# Designing a minibinder for the strand edge of a DUF211 protein

An exposed β-strand poses a chemical problem with two parts. Its backbone offers hydrogen bonds that water already satisfies, so a binder must replace them in good register while also accommodating the neighboring side chains. On our target, a DUF211 domain-containing protein from Thermoprotei, these run from greasy at one end of the site to charged and polar at the other. Everything said here about structures and binding comes from computed predictions, not measurements.

Target sequence: MESQDSSKIAIRKVILDALKPRDLDLRELSSRICSLDGVNEVEIEVREVDAKTETIKIIVKGEDICYDEVQEELSELGVAVRSLDGIVVFKRSES

Starting minibinder, 79 residues: MEEEEDLEIIKEYPLKFNGIYYKFVLFYDKNEEDYVLKAYGENGLGIEFEIDEELAEEILENPEEVIKELLEEVLEIIS

The predicted pose of the binder on its target:
Amino acid sequence: MESQDSSKIAIRKVILDALKPRDLDLRELSSRICSLDGVNEVEIEVREVDAKTETIKIIVKGEDICYDEVQEELSELGVAVRSLDGIVVFKRSES
Amino acid sequence: MEEEEDLEIIKEYPLKFNGIYYKFVLFYDKNEEDYVLKAYGENGLGIEFEIDEELAEEILENPEEVIKELLEEVLEIIS
């Protein structure tokens, strides 16, 4: 029996639409995500600013991104992911 | 639009999975000399698979089954 449902796919990139607290520093947010294993680059664009929150687009790039860790880190910072807009994965034939 | 110059369309595969329609397009990337399978679901999710030649050949031989398996793997990761 194979050990895991995520098998041999390596995530290269994810594109997220999210809401962050207005007082969360973008430098802190980007540094925290960029420090995760498998992440090489983080790009954050502020799309809209409201009284309490900001709508942001987060692009995470790497060689083997752990989606769960990204989600956990964002949740810990108070960032609410509204949607996954794009994902790029690498897969090679197992044979 | 500019990506289309370097990507050569090989074949398109419409597929319905769990009530959602997807359009999969298999490309050959002339610059990287490898293959890309791109998908867009009616749910707004864009998926791109960077794959090797052997997997691309498997898709050509048995598209519905291989593509469905690839989609399932991604959906499981992001669920």

The binder's fourth strand pairs with the target's through backbone hydrogen bonds, linking binder G46, E48 and E50 to target D85, I87, V89 and K91. Its second helix covers target I9, Y67, L84, I87 and V89, while a loop and its first helix reach target K91 and S93. Every change is to the binder, and each mutant is built on and compared with the best design so far.

1. I47->K + D52->E is predicted to be very harmful. Strand residue I47 rested against target I87, and loop residue D52 hydrogen-bonded to the backbone of target S93. The mutant cannot be placed reliably on the target, so its contacts are unknown. A charge beside greasy I87 is a plausible cause.

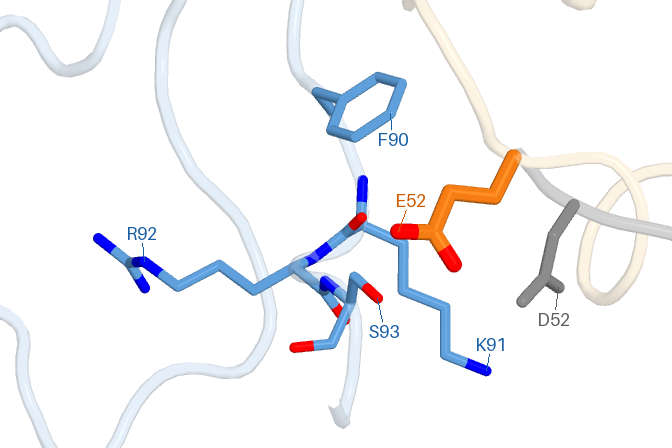
D52->E near target F90, K91, R92 and S93, with the old side chain gray, the new one orange and target residues blue. Only one of the repeated predictions is pictured each time, with dashes for its possible hydrogen bonds; the description keeps to bonds found in a majority of the models.

2. For I51->W + V74->M, the prediction is also very harmful. On the strand, W51 makes fuller contact with target K91 than isoleucine did. On the second helix, M74 keeps target I87 but loses V89, and binder E50 slips off target V88. Compact valine may fit this hydrophobic patch better than long, flexible methionine.

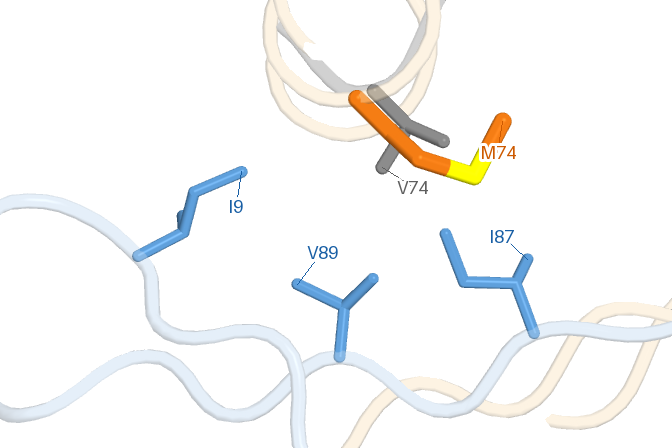
V74->M beside target I9, I87 and V89.

3. E76->V + I77->F, both in the second helix, comes out as harmful in the model. Position 76 has no lasting target contact either way. F77 adds target I11 to the existing contact with I9, and binder E54 gains target S93. These gains do not explain the setback.

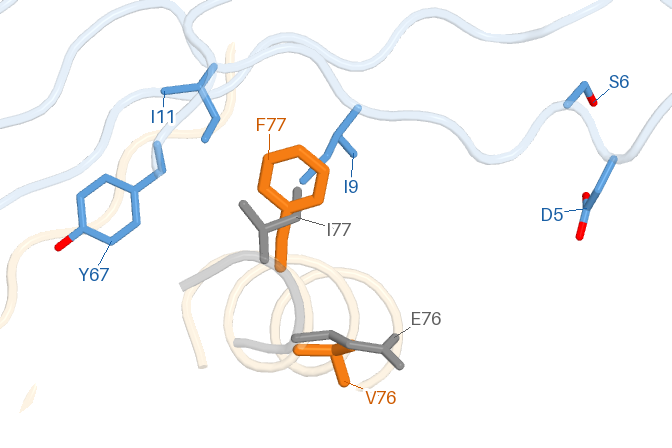
I77->F and E76->V, with target I9, I11 and Y67.

4. E50->Q + E76->L is predicted to be helpful, and becomes the best design so far. Q50 does what glutamate did, lying against target V88 and F90 and bonding through its backbone to V89 and K91. L76 stays clear of the target. Shedding a charge beside hydrophobic residues could help, as could leucine's preference for helices, but the contacts cannot decide.

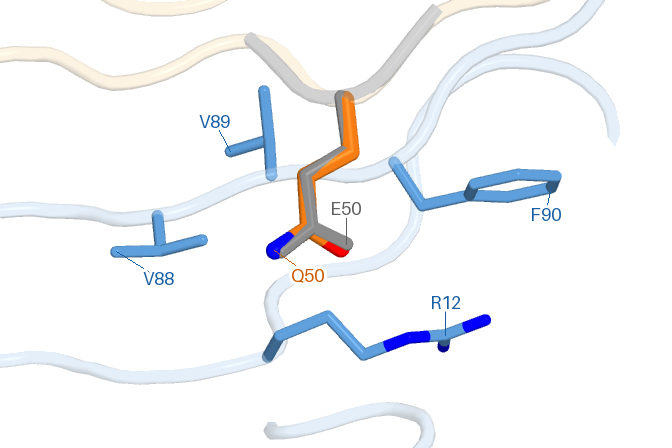
E50->Q among target R12, V88, V89 and F90.

5. L45->G + E58->D is computed to be harmless but no improvement, so it is set aside. Glycine gives up the strand's contact with target L84, and the shorter D58 in the first helix drops a hydrogen bond to target S93. Neither contact seems essential.

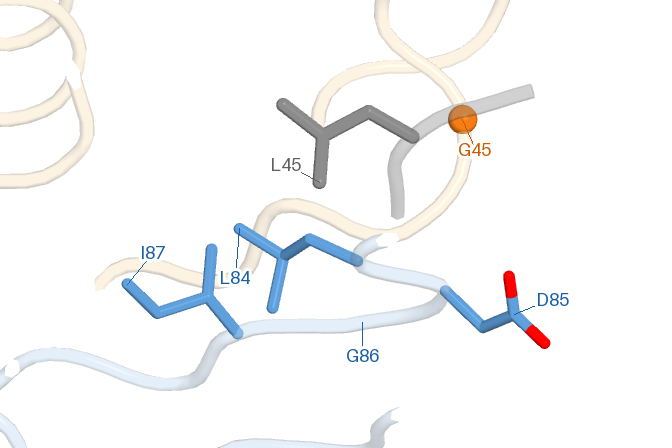
L45->G near target L84, D85, G86 and I87.

6. With E48->D + E73->R, the predicted effect is severely harmful, and no dependable complex emerges. E48 paired with target I87 and V89 and touched V88; aspartate generally suits strands less well. Helix residue E73 touched target I9 and formed a salt bridge with K91, which arginine would probably repel. Either change could be responsible.

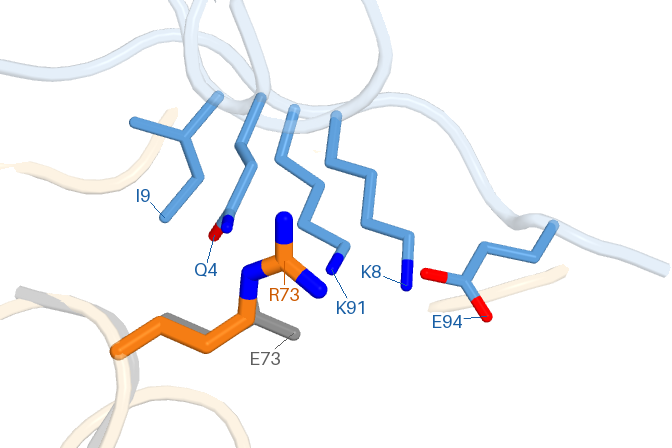
E73->R laid onto the earlier design's pose, near target K8, I9 and K91.

7. Q50->H + E58->Y is predicted to be harmless, without gain, and is not kept. H50 retains its backbone bonds and target F90 but loses V88. Y58 gives up the hydrogen bond to target S93, and binder L55 also leaves that residue, while binder D52 and E54 gain bonds to it. The serine's partners appear somewhat interchangeable.

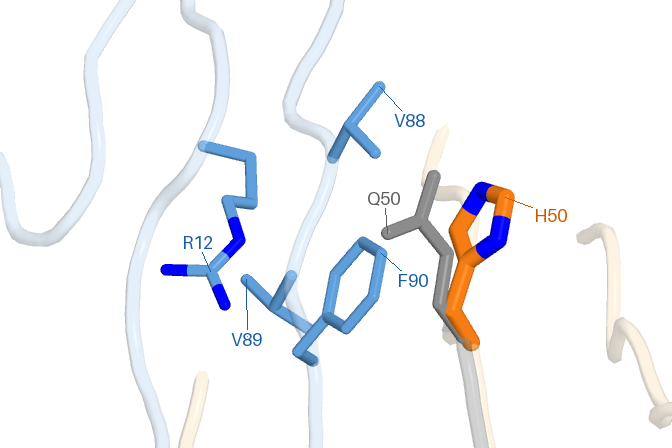
Q50->H beside target R12, V88, V89 and F90.

8. The model finds L45->Y + I78->K harmful. Y45 leaves target L84 and only grazes D85. At the end of the second helix, I78 covered target Y67 and L84, whereas K78 just brushes L84, although binder I77 picks up Y67. Since position 45 tolerated glycine, lysine in this hydrophobic corner is the likelier culprit.

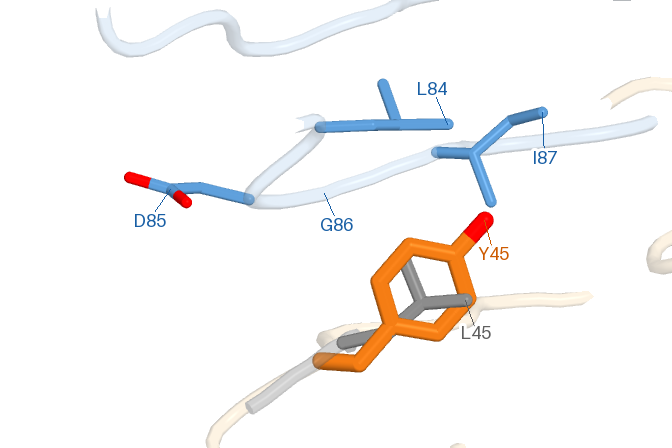
L45->Y near target L84, D85, G86 and I87.

9. I51->W + I78->H is predicted to be strongly harmful. I51 only skimmed target K91, while I78 sat against target Y67 and L84; the mutant has no trustworthy placement to compare. Another polar replacement at 78 fits a need for hydrophobic cover there, though the tryptophan may contribute.

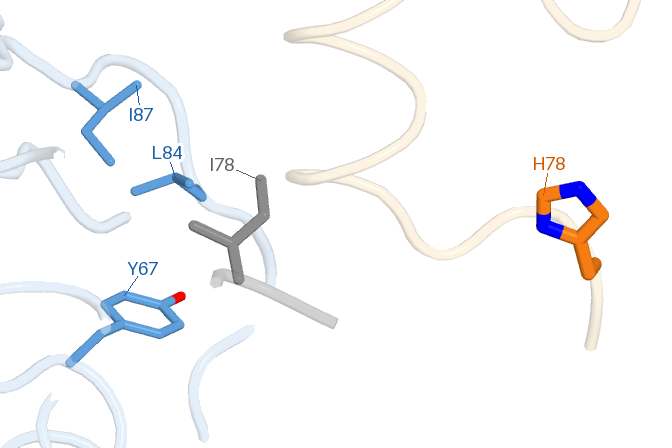
I78->H laid onto the earlier design's pose, beside target Y67, L84 and I87.

10. G46->I + I51->W is helpful in the prediction, and both changes carry forward. I46 keeps the backbone bonds to target D85 and I87, and W51 lightly touches target F90 and K91. Binder L45 gains target G86, and binder D52 gains a backbone bond to target K91 and a bond to S93, which binder E58 releases. Isoleucine favors strands far more than glycine and may steady the pairing. Evidently W51 can be accommodated, which shifts suspicion for mutants 2 and 9 toward M74 and H78.

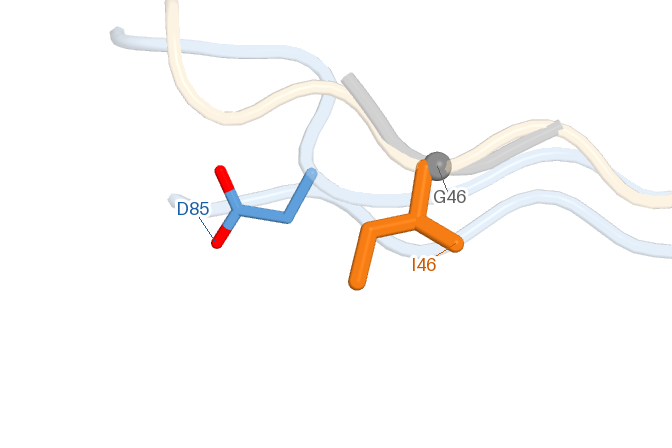
G46->I next to target D85.

11. L55->E + L70->A, one change in each helix, is expected to be very harmful. E55 keeps target S93 but loses K91, and A70 loses leucine's light touch on that same lysine. Binder D52 also loses its backbone bond to K91 and its hold on target R92 and the S93 backbone. Lysine has a long hydrocarbon stem, and covering it may support the neighboring loop.

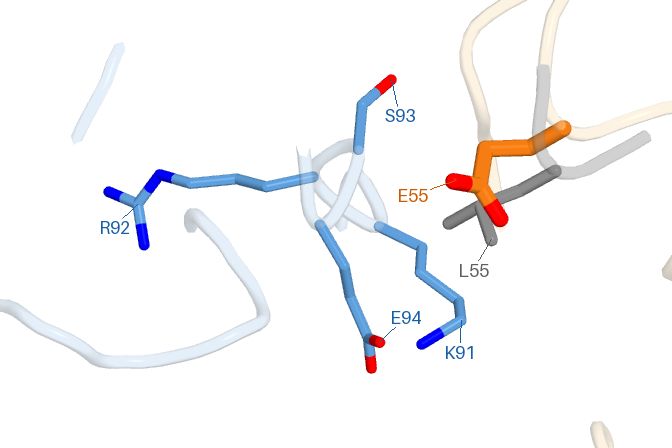
L55->E near target K91, R92, S93 and E94.

12. Strongly harmful is the prediction for E54->Y + V74->M. Y54, in the first helix, trades a hydrogen bond and close contact with target S93 for a glancing touch. M74 holds both target I87 and V89 this time, but binder I78 loses target L84. Methionine has now accompanied two large setbacks, suggesting that it disturbs the packing nearby, though it is never tested alone.

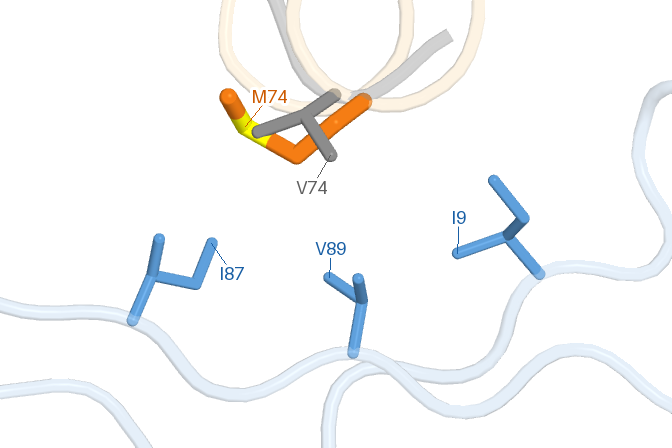
V74->M against target I9, I87 and V89.

13. F49->Y + L55->M is modelled as harmless, leaving the best design so far unchanged. On the strand, Y49 meets target V89 as phenylalanine did. M55 keeps target K91 and S93 and adds R92. Retaining an aromatic ring and a hydrophobic chain seems sufficient.

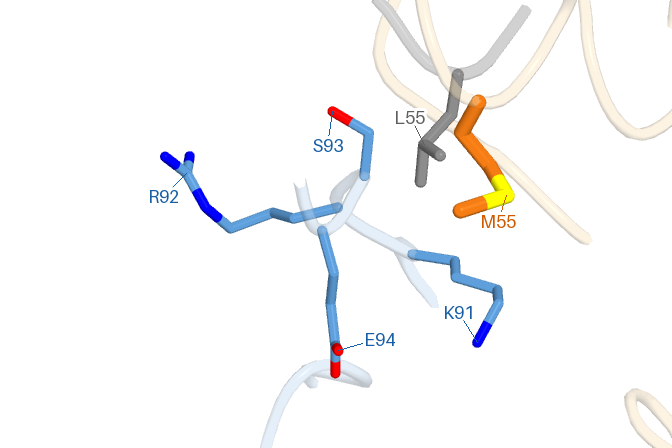
L55->M alongside target K91, R92, S93 and E94.

14. F17->L + D52->E is predicted to be helpful, and is adopted. Position 17, in the first strand, has no persistent target contact before or after. The longer E52 reaches target F90 while keeping R92 and the bonds to the K91 and S93 backbones. It loses its other contacts with S93, and binder E54 loses its hydrogen bond there. The gain could reflect that extra reach or a change within the binder's fold. It also makes K47 the stronger suspect in mutant 1.

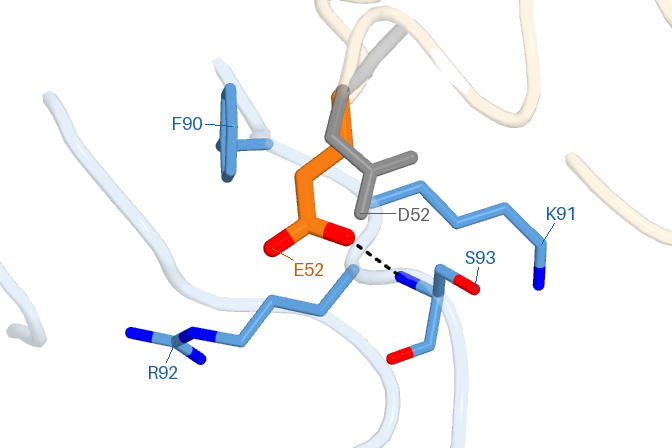
D52->E with target F90, K91, R92 and S93.

15. F49->K + L55->I is very harmful by prediction, yielding no credible bound arrangement. F49 lay against target V89, and L55 against target K91, R92 and S93. Lysine probably brings charge into a hydrophobic contact, although isoleucine's branching could also fit the first helix poorly.

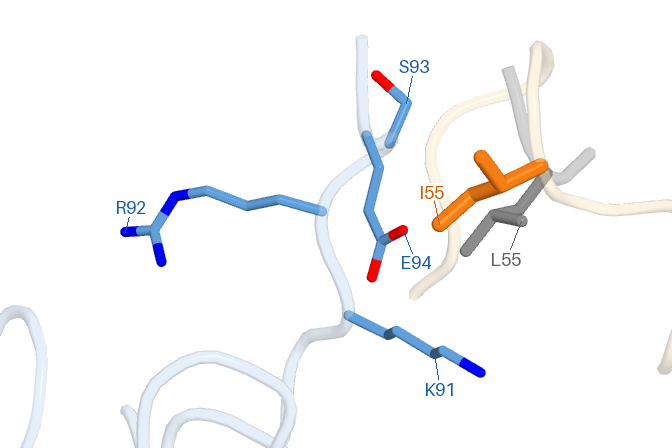
L55->I near target K91, R92, S93 and E94.

16. I46->T + L55->E is predicted to be harmful. T46 preserves the backbone bonds to target D85 and I87. E55 hydrogen-bonds to target S93 but abandons K91 and R92, and binder E52 loses its K91, R92 and S93 contacts. The loop lets go as in mutant 11, which points to the shared glutamate at 55.

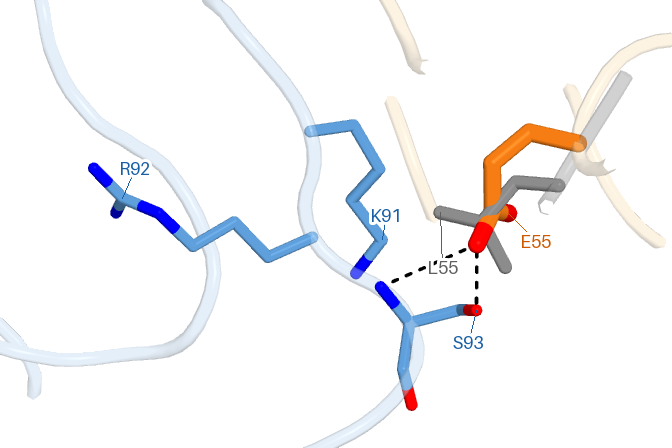
L55->E beside target K91, R92 and S93.

The best design overall is mutant 14, carrying F17->L + G46->I + E50->Q + I51->W + D52->E + E76->L. It is predicted to be far better than the start, with a confidently modelled interface.

Final sequence: MEEEEDLEIIKEYPLKLNGIYYKFVLFYDKNEEDYVLKAYGENGLIIEFQWEEELAEEILENPEEVIKELLEEVLLIIS

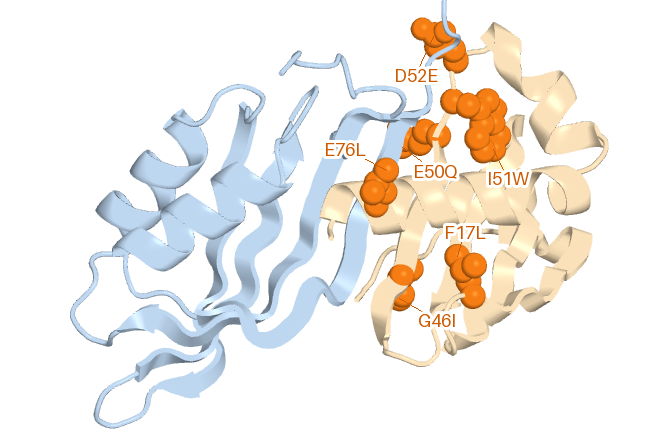
The final complex, with the target pale blue, the binder pale orange and side chains that differ from the start as orange spheres.

What does this target want? Because changes came in pairs, individual preferences remain inferences. The predictions favor a binder strand paired with target D85 through K91 at binder positions 46, 48, 50 and 52. Strand-friendly isoleucine suits 46, glutamate 48, and neutral glutamine or histidine 50, while glutamate at 52 reaches target F90 and R92.

Around that pairing, they favor hydrophobic cover: binder I47 and compact V74 over target I87, an aromatic ring at 49 over target V89, binder I77 over target I9 and I11, and binder I78 over target Y67 and L84. Target K91 seems to need both binder E73 for its charge and leucine or methionine at 55 for its stem. Binder positions 45 and 58 look more forgiving.

The predictions argue against lysine at binder 47, 49 or 78, histidine at 78, methionine at 74, glutamate at 55, and shortening E48 while reversing the charge at 73. Extra hydrogen bonds to target S93 appear to be a poor trade for hydrophobic cover and backbone pairing.